# Tuning a helical minibinder against a cupin domain

The target is a cupin domain-containing protein, and the sequence used here may represent just one of its domains. The binding site consists almost entirely of loops.

Target sequence: MPASPGRCQVVDFATIPGVPCPCGLARRAFSDVDEFPGTIHVTEISATAQRHYHRRLTETYYILECAPHATIQLDDEEVSLRPGVCVVIPPGVRHRAVGKMKVLIVVFPKFDPEDEWFD

Starting minibinder, 90 residues long: NEELKEEIEDLKEELELIEQQLVHFRKQLAKLERKLKKSGGKDAKKYRELIKKQKKKIAFREEKLEEVAVKLRKVKAEFDKSQKKDKSNQ

The site takes in the target's proline- and cysteine-rich stretch from V19 to L25, a loop from S46 to Q50, K100, and a segment near the chain's end containing E114, E116, W117 and F118. The binder meets it with two helices.

All structures and binding effects described here come from computation, not measurement. Each mutant is built from, and compared with, the best design so far, called the incumbent.

## 1. F60->H

Predicted affinity improves over the starting design, and this mutant becomes the incumbent. On the binder's second helix, F60 rests against target A49 and Q50, while the smaller, more polar histidine touches only Q50. Elsewhere, binder E14 gains hydrogen bonds to target S46 and the A47 backbone, and binder R61 loses its bonds to target P22 and Q50. The benefit may come from this wider resettling.

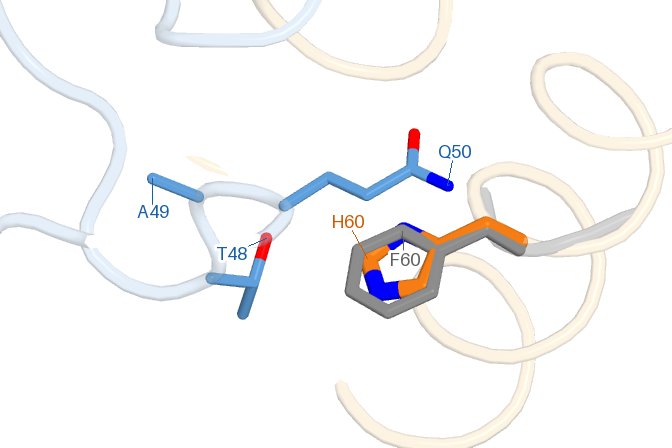
F60->H, with the old side chain in gray, the new one in orange, and target T48, A49 and Q50 in blue. Here and below, any dashes link polar atoms that lie close in one sampled model; the discussion ignores those that don't recur across predictions.

## 2. L17->I + H60->Y

This pair seems to hurt modelled binding, so the incumbent stays. On the first helix, L17 lies against target G24, L25 and S46, but isoleucine keeps only S46. Tyrosine spreads across target T48 to Q50 and hydrogen-bonds to the A49 backbone, while binder E14 loses its bonds to target S46 and T48. Either mutation could be responsible.

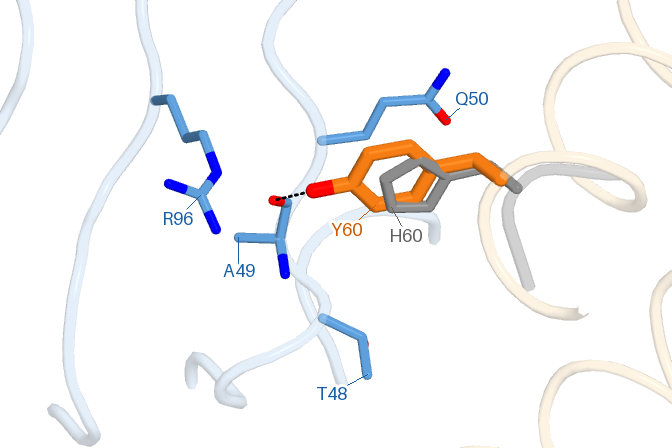
H60->Y beside target T48, A49, Q50 and R96.

## 3. Q21->N + F25->W

These mutations are predicted to leave the binder far weaker than the incumbent. In the first helix, Q21 touches target P20 and hydrogen-bonds to the C21 backbone, while F25 covers target C21 and P22. The mutant cannot be placed reliably, so its contacts are unknown. Asparagine may be too short to reach the backbone, or tryptophan too bulky for the loop.

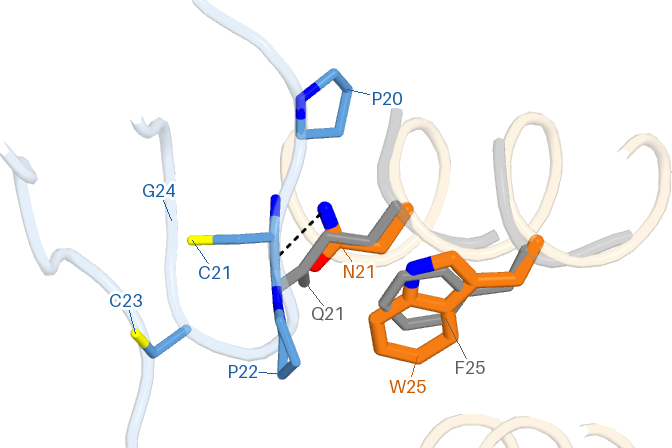
Q21->N + F25->W along the target loop from P20 to G24.

## 4. E14->R + K53->W

The calculation marks this pair as strongly affinity-reducing. Binder E14 hydrogen-bonds along target S46 to T48. Binder K53, on the second helix, bonds to the backbone of target E114 and E116 and lies against W117 and F118. No trustworthy bound arrangement emerges for the mutant. Plausibly, arginine cannot replace a hydrogen-bond acceptor, or tryptophan cannot mimic lysine's flexible reach.

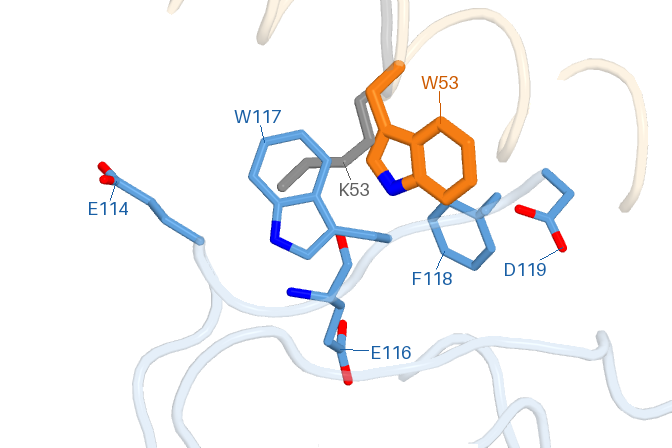
K53->W laid onto the earlier design's pose, near target E114, E116, W117 and F118.

## 5. Q21->Y

After this mutation, predicted affinity is lower. Tyrosine touches target P20, G24 and T48 but lacks glutamine's hydrogen bond to the C21 backbone. Binder E13 also loses its salt bridge to target K100, and binder E14 lets go of target S46. Broader contact apparently fails to repay the lost polar interactions.

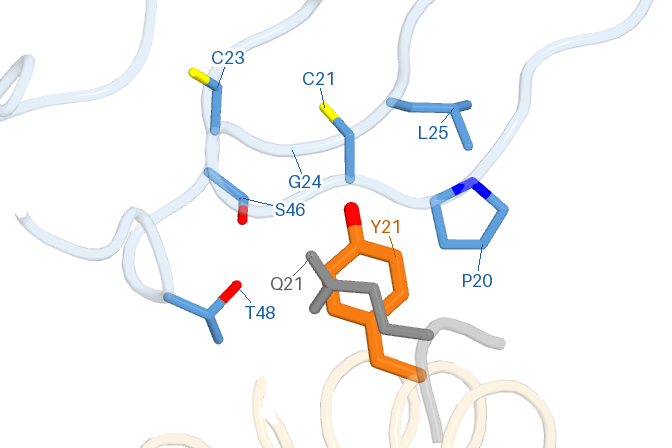
Q21->Y among target P20, C21, G24 and T48.

## 6. L50->I + H60->F

Computed affinity falls below the incumbent's. On the second helix, L50 leans on target E114, which isoleucine only grazes. Phenylalanine returns to cover target T48 to Q50, and binder E14 loses the bonds it gained in mutant 1. That fits the idea that a larger ring at 60 disturbs the fit along this loop, although L50->I may contribute.

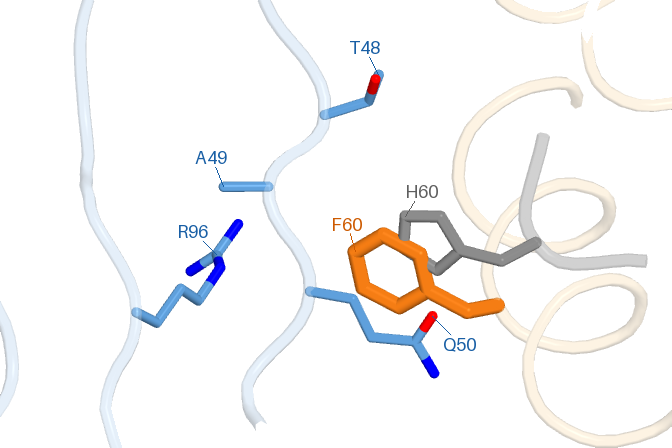
H60->F beside target T48, A49, Q50 and R96.

## 7. K64->Y

This mutation is expected to make the binder much less potent. The incumbent's K64, on the second helix, rests against target T48. With tyrosine there, the binder's position becomes uncertain. The loss belongs to this mutation alone, perhaps because a rigid ring cannot fit where a flexible chain does.

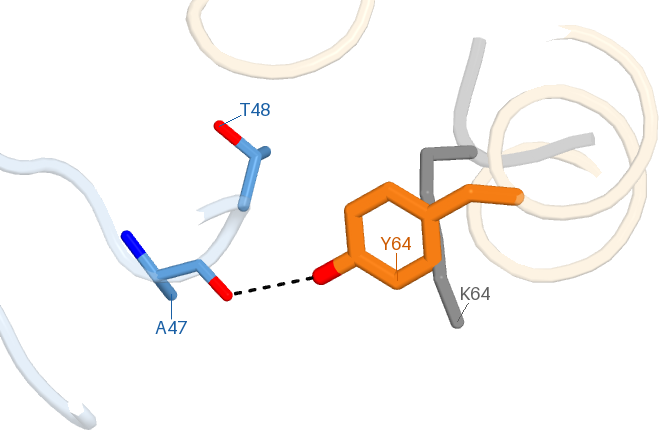
K64->Y next to target A47 and T48.

## 8. E13->Y + H60->T

The predicted effect is a large reduction in affinity. On the first helix, E13 forms a salt bridge with target K100, whereas uncharged tyrosine merely brushes target E44 and K100. Threonine keeps histidine's contact with target Q50, and binder L17 slips away from target S46. Losing the charge pair may matter, but these contacts do not fully explain so large a drop.

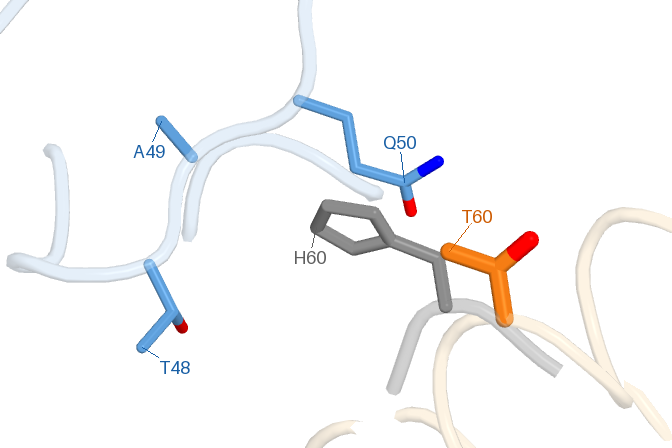
H60->T beside target T48, A49 and Q50.

## 9. E14->D + H24->Y

With these mutations, modelled affinity is higher, and both pass into the new incumbent. The shorter aspartate trades glutamate's hydrogen bonds along target S46 to T48 for a salt bridge with target K100. Farther along the first helix, tyrosine keeps histidine's contact with target P20 and adds V19, both nonpolar partners suited to a ring. Binder K56 also gains a hydrogen bond to the target's F118 backbone. Either mutation, or both, could supply the gain.

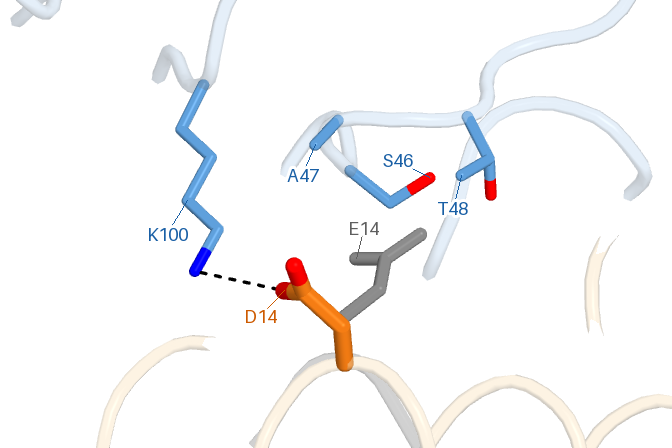
E14->D near target S46, A47, T48 and K100.

## 10. Q20->L

Predicted affinity holds about level, and the incumbent stays. Glutamine and leucine at this first-helix position both sit against target P20. Glutamine makes no hydrogen bond to the target here, which may be why its polar tip is replaceable.

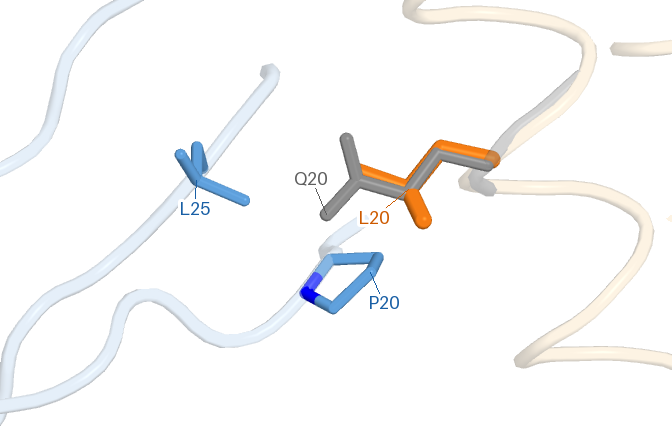
Q20->L near target P20 and L25.

## 11. D14->I + Q21->V

This pair seems to hurt computed binding badly, leaving no dependable model of the complex. Isoleucine cannot reproduce binder D14's salt bridge to target K100, and valine's side chain cannot make Q21's hydrogen bond to the target's C21 backbone. Removing these polar anchors is a likely cause, though their shares cannot be separated.

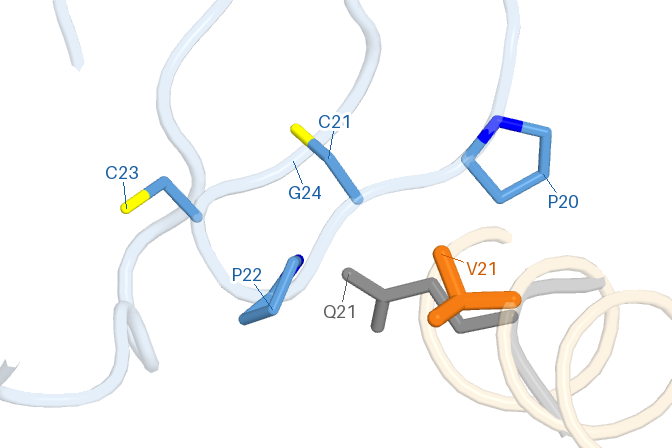
Q21->V laid onto the earlier design's pose, beside target P20 to G24.

## 12. Q21->M + K64->L

These mutations are predicted to render the binder far weaker. Methionine resembles glutamine in length but lacks its amide, and it touches target G24 instead of engaging P20 and the C21 backbone. Leucine preserves lysine's contact with target T48. Among other shifts, binder R61 swaps a hydrogen bond to target T48 for one to the P22 backbone. Given mutant 5, position 21 is a reasonable suspect, but leucine may share the blame.

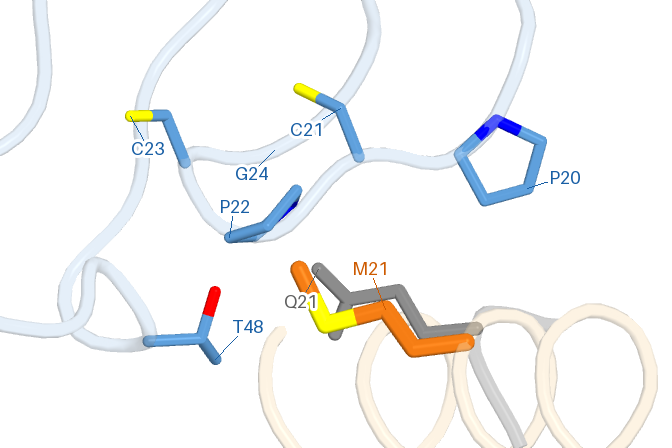
Q21->M with target P20 to G24 and T48.

## 13. E49->M + K56->I

This pair comes out as affinity-enhancing in the prediction, and both mutations join the incumbent. On the second helix, E49 has no lasting contact with the target, whereas methionine reaches target W117. Isoleucine gives up lysine's hydrogen bond to the target's F118 backbone and nestles against that residue instead. Covering these aromatic residues with nonpolar side chains plausibly explains the gain, though neither mutation is tested alone.

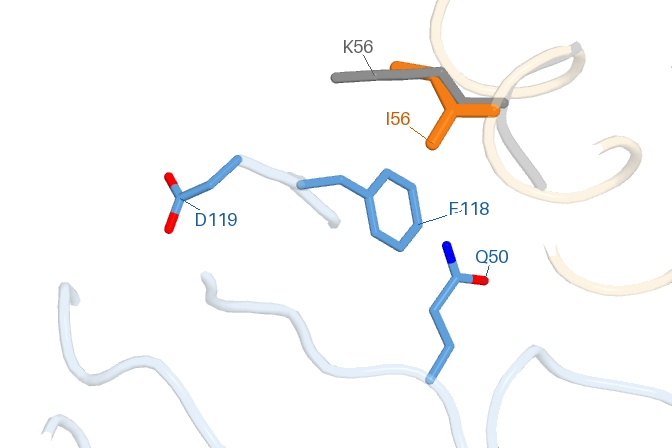
K56->I near target Q50, F118 and D119.

## 14. D10->W + K64->M

After these mutations, expected affinity is lower, and neither is kept. On the first helix, D10 makes only glancing contact with target K100, and tryptophan finds no consistent partner. Methionine still meets target T48, as lysine does. Binder E13 even regains its salt bridge to target K100, so the contacts offer no clear explanation.

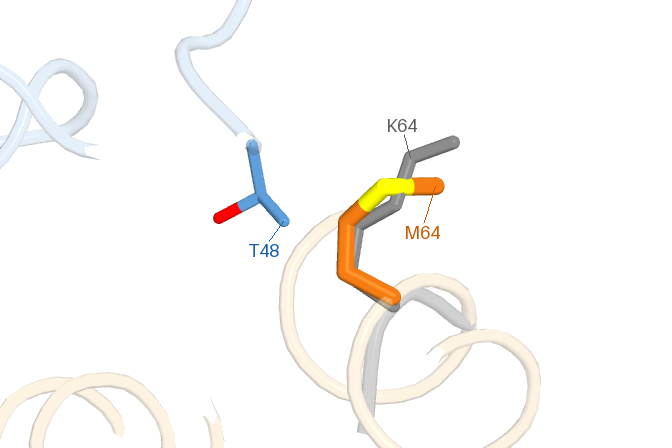
K64->M beside target T48.

## 15. E78->A

Modelled affinity is essentially retained, and the incumbent is unchanged. Position 78 lies on the second helix, away from the interface. Neither glutamate nor alanine engages the target in a sustained way, which fits the neutral result.

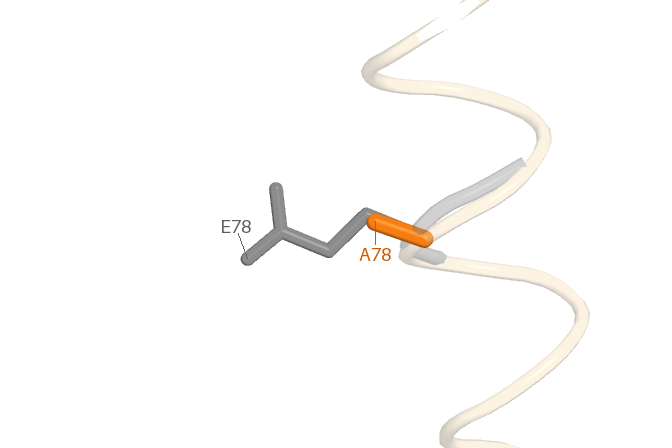
E78->A, with no target residue close enough to be drawn.

## 16. E13->S

This mutation seems not to matter for predicted binding and is not carried forward. In the incumbent, E13 only skims target K100, and serine makes no stable contact. Binder D14 now pairs with that lysine, which may make the neighboring acid dispensable.

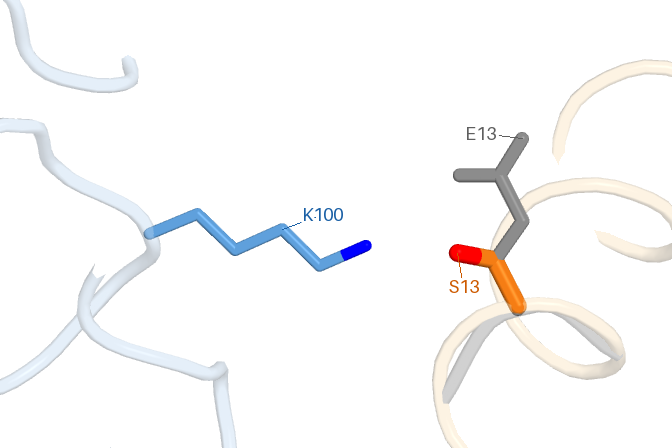
E13->S near target K100.

## What this target wants from a binder

The best design overall is mutant 13, carrying E14->D + H24->Y + E49->M + K56->I + F60->H. It is predicted to bind far better than the start, with a confidently modelled interface.

Final sequence: NEELKEEIEDLKEDLELIEQQLVYFRKQLAKLERKLKKSGGKDAKKYRMLIKKQKIKIAHREEKLEEVAVKLRKVKAEFDKSQKKDKSNQ

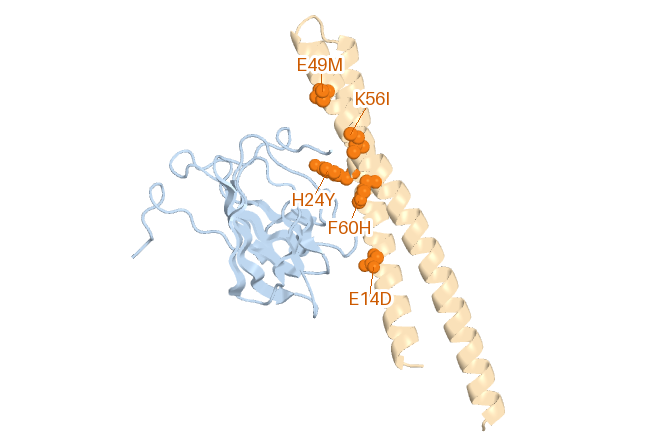
The final complex, with the target in pale blue, the binder in pale orange, and side chains that differ from the start as orange spheres.

On the binder's first helix, the predictions favor aspartate at 14 to pair with target K100 and glutamine at 21 to bond to the target's C21 backbone. Binder Y24 and F25 provide aromatic cover for target V19 to P22, and binder L17 meets target S46.

On the second helix, they favor nonpolar side chains at 49 and 56 against target W117 and F118, with leucine at 50 beside target E114. Binder lysines surround this patch: K46 and K57 form salt bridges with target E114 and E116, respectively, and K53 bonds to those residues' backbone. Histidine is the preferred residue tried at 60, against target Q50, while binder R61 and K64 meet target T48.

The predictions argue against replacing binder Q21 or K64, since every mutant that does so fares worse, although only tyrosine is tested alone at each. Phenylalanine at 60 is also disfavored. Paired mutations suggest, less firmly, avoiding a basic or nonpolar residue at 14 and tryptophan at 25 or 53. Added nonpolar contact looks most useful where it leaves the polar anchors at 14, 21 and 53 in place.